The surface this nanobody covers on the sugar diacid regulator from Pseudomonadota is built from several helices and their adjoining loops. It mixes leucines and aromatic rings with arginines, amides and acidic side chains, so a binder meets both greasy and polar ground.

The target sequence, possibly a single domain of the protein: MRINESSRLRVRIALGNYFIGPGSLVRSYRTARTTMAVGKQRMPGSWAYYYQDLMLPVLLGSLRSGWQADELARPLERLKAMDGNGLLLRTLNAWFLNNVQPTATAKALYIHRNTLEYRLNRISELTGLNLANFDARLLLYVGLQLDED

The starting nanobody: QVQLVESGGGLVQAGGSLRLSCAASGNIYSIQSMGWYRQTPGSQRELVATIKGAFGDDAGNTNYVDSVKGRFTISGDNAKNTVYLQMSSLKPEDTAVYYCNLVKQGIFYLEPSNYWGQGTQVTVSS

All structures and outcomes here are computed rather than measured, with each effect drawn from a comparison of predicted interfaces.

At the start, the binder's CDR1 loop lays Tyr29 against target Leu89, Arg90 and Asn93. CDR2 meets the region around target Tyr110, and CDR3 reaches target Met43, Asp53, Leu97 and Tyr141. Each step makes a few swaps in the reference, the best binder so far.

The first step is Ser30His/Asp57Glu/Ile107Leu, one swap in each CDR, and predicted binding is greatly reduced. In the reference, Asp57 hydrogen-bonds to target Thr115 and the backbone of target His112. Glutamate keeps the charge but may reach too far for those bonds. The variant cannot be placed reliably on the target, however, so any of the swaps could be responsible.

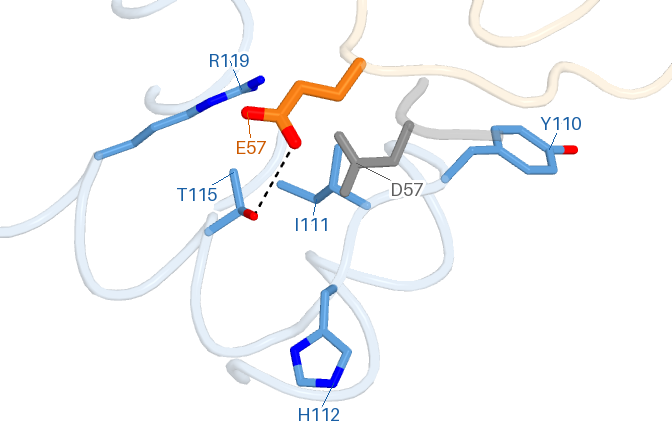
Asp57Glu beside target Tyr110, His112 and Thr115, with the old side chain gray, the new one orange and target residues blue. Here and below, any dashes link polar atoms that lie close in one sampled model; some don't hold up in repeat predictions, and the text doesn't count them.

Ile28Thr/Gln32Glu/Gln105Asn also sharply reduces predicted binding. Binder Ile28 in CDR1 and Gln105 in CDR3 only graze target Arg90 and Leu97, respectively, while binder Gln32 has no regular partner. These sparse contacts do not explain the loss, and the variant has no dependable pose to inspect.

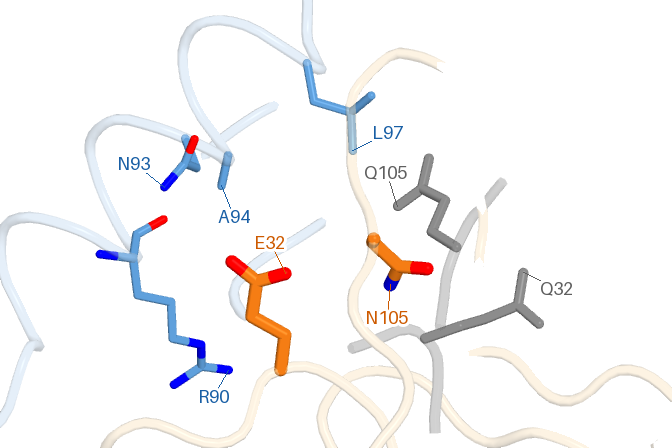
Gln105Asn and Gln32Glu with target Arg90, Asn93 and Leu97.

With Asp57Pro/Ile107Val/Glu111Thr, predicted binding is reduced, and the binder's position becomes uncertain. Besides its other bonds, binder Asp57 pairs its backbone with that of target Tyr110. Proline has neither a polar side chain nor a backbone NH, so it may disturb this CDR2 arrangement, though the CDR3 swaps could contribute.

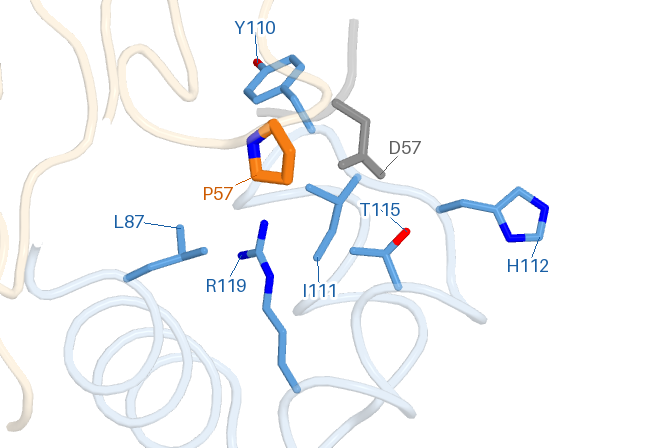
Asp57Pro near target Tyr110, His112 and Thr115.

Next, Lys104Glu/Glu111Arg/Pro112Arg in CDR3 leaves predicted binding essentially unchanged. Binder positions 104 and 112 make no lasting contact before or after, and the new Arg111 only brushes target Gln41, Arg42, Met43 and Glu148, which may be why such large charge changes are tolerated. Elsewhere, binder Tyr29 gains a hydrogen bond to target Asp147 while the framework loses its bonds to target Arg90. The starting design remains the reference.

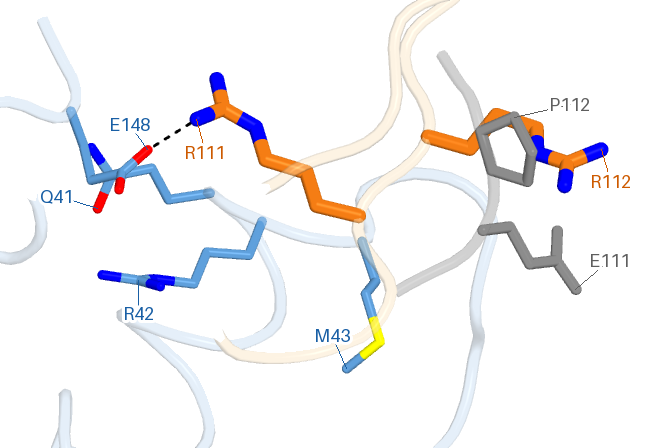
Glu111Arg and Pro112Arg with target Arg42, Met43 and Glu148, the old binder overlaid on the new pose.

Asp57Thr/Phe108Trp/Leu110Val reduces predicted binding. In the reference's CDR3, Phe108 rests on target Tyr141 and Leu110 on target Met43. A larger ring and a shorter branch may fit poorly there, or CDR2 may miss its aspartate. Without a trustworthy pose, the cause stays open.

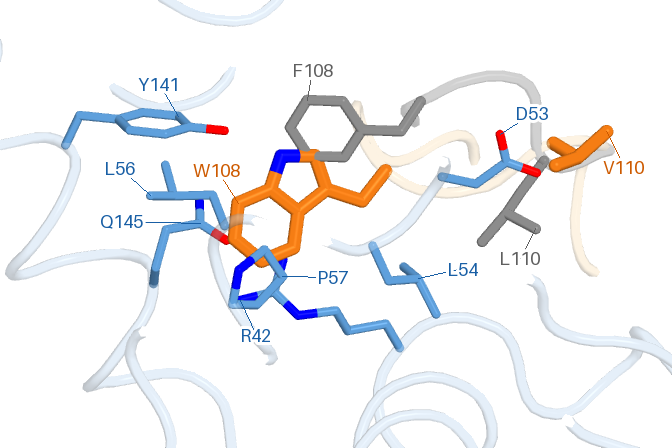
Phe108Trp and Leu110Val near target Arg42, Leu54 and Tyr141, the variant overlaid on the earlier pose.

After Lys52Tyr/Phe55Glu in CDR2, predicted binding is much reduced, and no clear placement emerges. In the reference, Lys52 lies against target Tyr110 and Phe55 skims target Arg90. Offering a ring to a ring and an acid to an arginine sounds sensible, but such pairings need suitable geometry, which this loop may not supply.

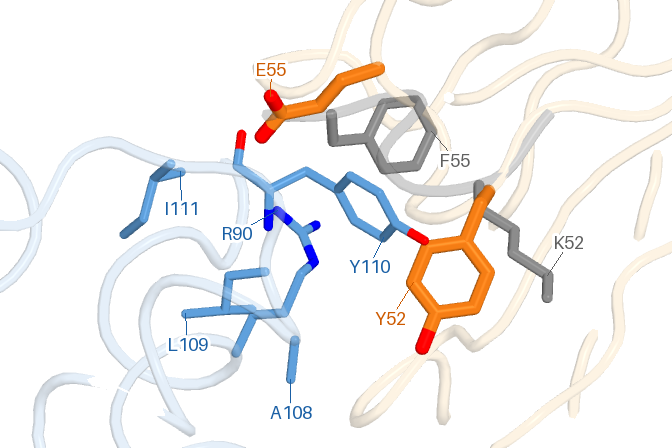
Lys52Tyr and Phe55Glu with target Arg90 and Tyr110, the variant overlaid on the earlier pose.

Phe108Gly/Leu110Pro improves predicted binding and becomes the reference. Binder position 108 gives up its ring contact with target Tyr141 for a backbone hydrogen bond to target Arg42. The proline keeps contact with target Met43 and adds Leu54. Glycine allows unusual backbone angles and proline restricts them, so together they may reshape CDR3 to suit the surface. CDR2 adjusts too: its Phe55 settles on target Arg90 and its Asp58 pairs backbones with target Tyr110, while its Asp57 loses the bond to target His112.

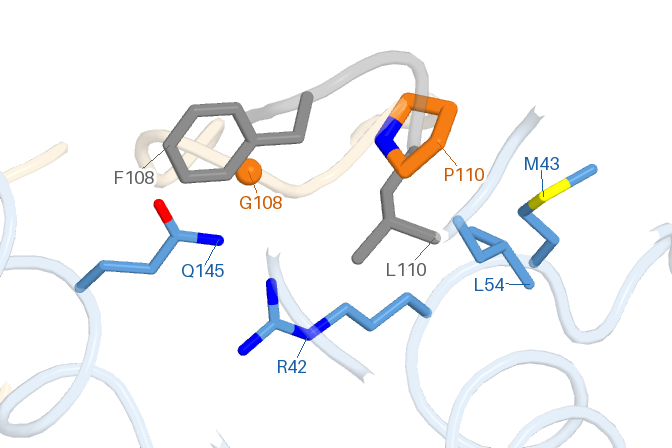
Phe108Gly and Leu110Pro with target Arg42, Met43 and Leu54, the old binder overlaid on the new pose.

On this background, Gln105Tyr/Tyr109Glu/Glu111Ile greatly reduces predicted binding. The reference's Tyr109 hydrogen-bonds to target Gln41 and leans on target Arg42 and Glu148, while its Glu111 bonds to target Ser46. The variant's pose is unresolved, but isoleucine cannot make that side-chain bond, and a glutamate at 109 might be repelled by target Glu148.

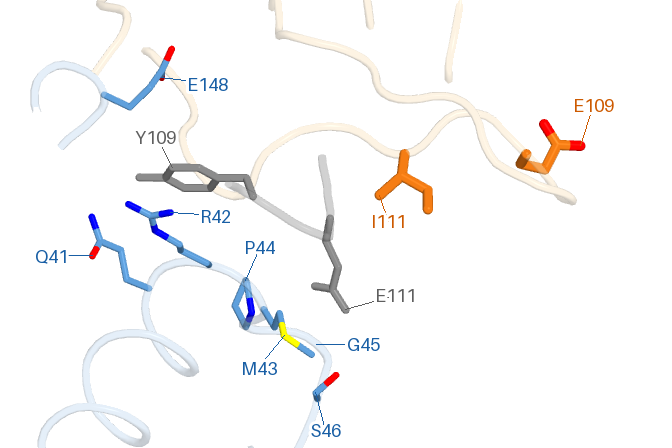
Tyr109Glu and Glu111Ile near target Gln41, Ser46 and Glu148, the variant overlaid on the earlier pose.

Ser30Asn/Lys52Arg/Gly108Arg follows, and predicted binding is again steeply reduced, with no reliable pose. Arginine at 108 would bring bulk and positive charge to where the binder's backbone bonds to target Arg42. That is a plausible cause, though the step also alters binder Lys52 beside target Tyr110.

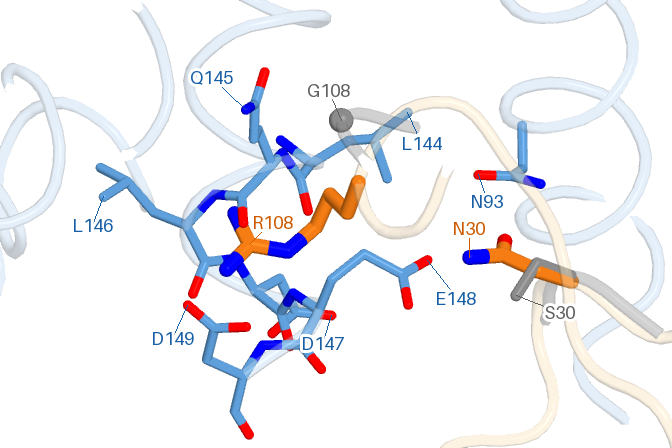
Gly108Arg and Ser30Asn with target Asn93, Gln145 and Glu148, the variant overlaid on the earlier pose.

Ile107Val/Gly108Phe/Tyr109Arg reduces predicted binding. The restored phenylalanine touches target Tyr141, Leu144, Gln145 and Glu148, and the arginine forms a salt bridge with that glutamate. But valine loses isoleucine's contacts with target Asn93, Leu144 and Gln145, and the hydrogen bonds to target Gln41 and Arg42 disappear. The attractive new contacts apparently fail to repay those losses.

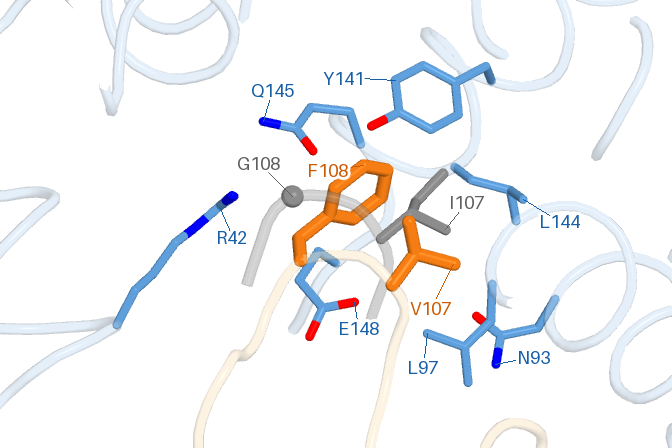
Ile107Val and Gly108Phe among target Arg42, Leu97, Tyr141 and Gln145.

With Ile28Thr/Ile31Leu/Gly106Lys, predicted binding is improved, and all three swaps carry forward. In CDR1, Thr28 hydrogen-bonds to target Arg90, Leu31 stays out of the interface, and Asn27 and Tyr29 gain contact with target Asp149. In CDR3, Lys106 bonds to the backbone of target Gln145 and Asp147. These gains seem to outweigh placing the lysine near positive target Arg42, along with the loss of binder Lys104's salt bridge to target Glu148 and binder Gly108's bond to target Arg42. Ile28Thr also appears in the second step, a reminder that a group's result is no verdict on each member.

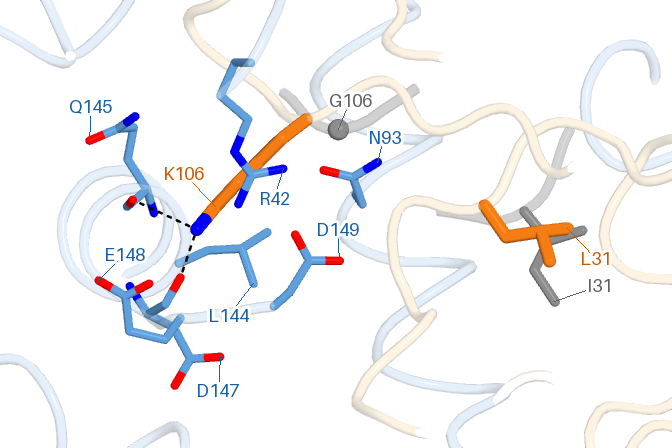
Gly106Lys and Ile31Leu with target Arg42, Gln145 and Asp147.

Ser30Gly/Gly53Asn/Ser113Thr leaves predicted binding reduced. The new asparagine in CDR2 bonds to the backbone of target Leu109 and meets target Tyr110. However, binder Ser30's hydrogen bond to target Asp149 goes, as does binder Tyr29's contact there. CDR1's hold on that acidic end of the target may be worth more than the CDR2 gain.

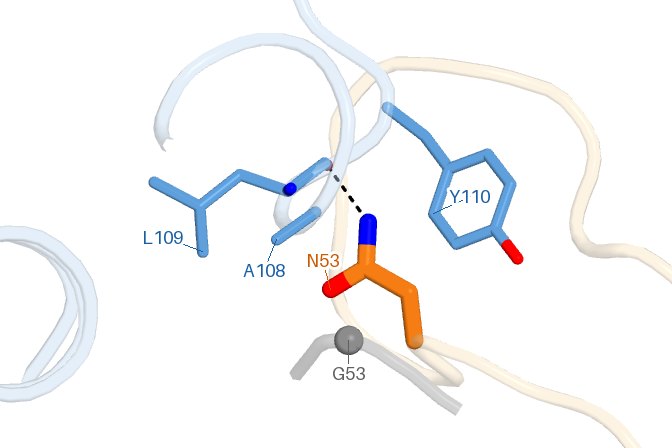
Gly53Asn beside target Ala108, Leu109 and Tyr110.

Gln32Leu/Ile107Ala/Tyr109Thr improves predicted binding, giving a new reference. Binder Ala107 still sits against target Phe96 and Leu97, and its backbone now bonds to target Gln145 as well as Asn93. Binder Thr109 hydrogen-bonds to target Arg42, while binder Leu32 only grazes target Leu97. Nearby, binder Lys106 shifts from target Gln145 to Leu144, and binder Tyr115 reaches target Pro44. Smaller side chains may let the CDR3 backbone seat more closely, though no swap is tested alone.

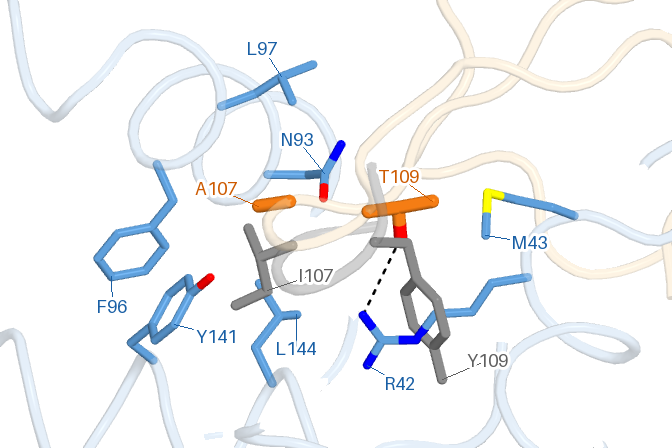
Ile107Ala and Tyr109Thr with target Arg42, Asn93, Phe96 and Leu97.

Under Asp57Ser/Pro110His, predicted binding is reduced. By now binder Asp57 forms a salt bridge with target Arg119, which a neutral serine cannot replace. The histidine keeps proline's contact with target Asp53 but loses Met43. Either loss could account for the result.

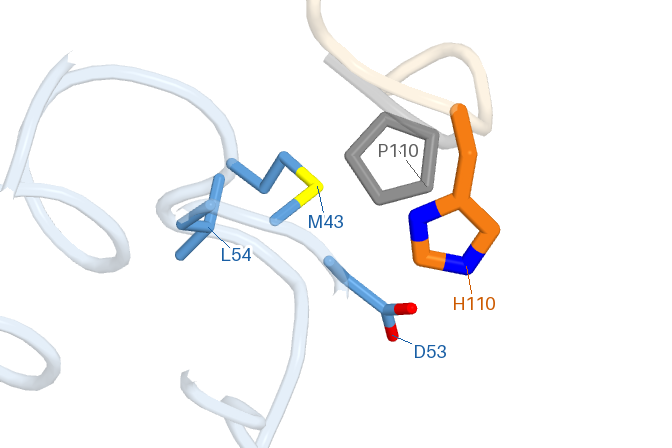
Pro110His near target Met43, Asp53 and Leu54.

Phe55Pro/Asp58Tyr leaves predicted binding about the same, so the reference stays. Proline gives up the phenylalanine's contact with target Arg90, while tyrosine spreads over target Tyr110, Ile111 and His112, a stretch the aspartate hardly reaches. The two CDR2 changes may simply cancel.

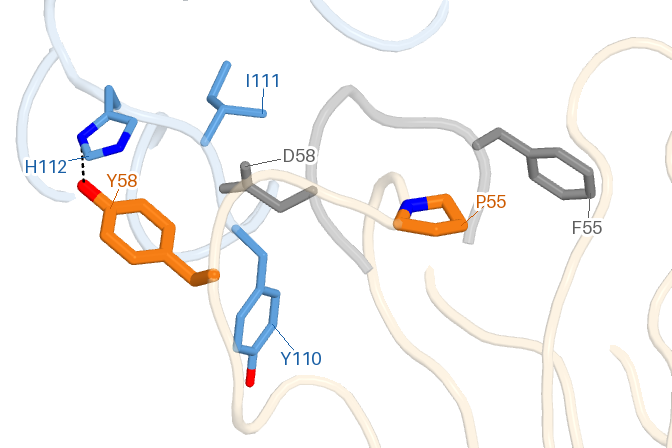
Asp58Tyr and Phe55Pro with target Tyr110, Ile111 and His112, the old binder overlaid on the new pose.

The best design overall carries Ile28Thr/Ile31Leu/Gln32Leu/Gly106Lys/Ile107Ala/Phe108Gly/Tyr109Thr/Leu110Pro. Its predicted binding is greatly improved over the start, and its interface is modelled with confidence.

Its sequence: QVQLVESGGGLVQAGGSLRLSCAASGNTYSLLSMGWYRQTPGSQRELVATIKGAFGDDAGNTNYVDSVKGRFTISGDNAKNTVYLQMSSLKPEDTAVYYCNLVKQKAGTPEPSNYWGQGTQVTVSS

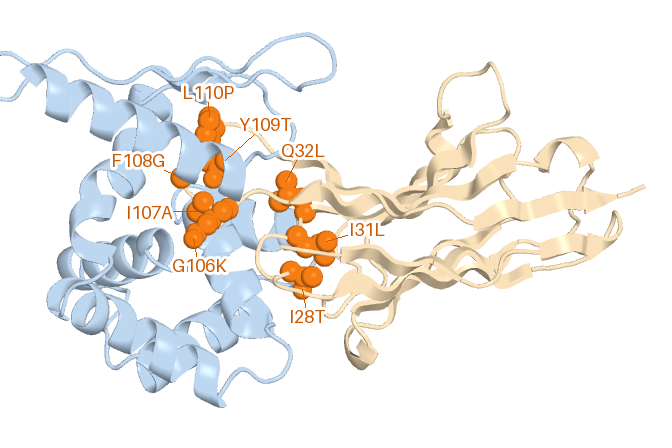
The whole final complex, with the target pale blue, the binder pale orange and side chains that differ from the start as orange spheres.

Against this target, the predictions favor a CDR3 that binds largely through its backbone, with hydrogen bonds to target Asn93, Tyr141 and Gln145. The preferred loop has a long lysine at 106 to reach the target's backbone, a small alanine at 107 against target Phe96 and Leu97, and glycine at 108. A compact, polar threonine at 109 serves target Arg42, and proline at 110 covers target Met43.

Around that core, they favor binder Tyr29 lying across target Leu89 and Leu144, binder Lys104 paired with target Asp149, and a CDR2 that keeps Lys52 on target Tyr110 and a short acid, Asp57, by target Arg119. Every step that replaces binder Lys52 or Asp57, or introduces a bulky side chain at 108, reduces predicted binding. Those swaps always come with others, so the blame is uncertain, but they are the first ones to avoid.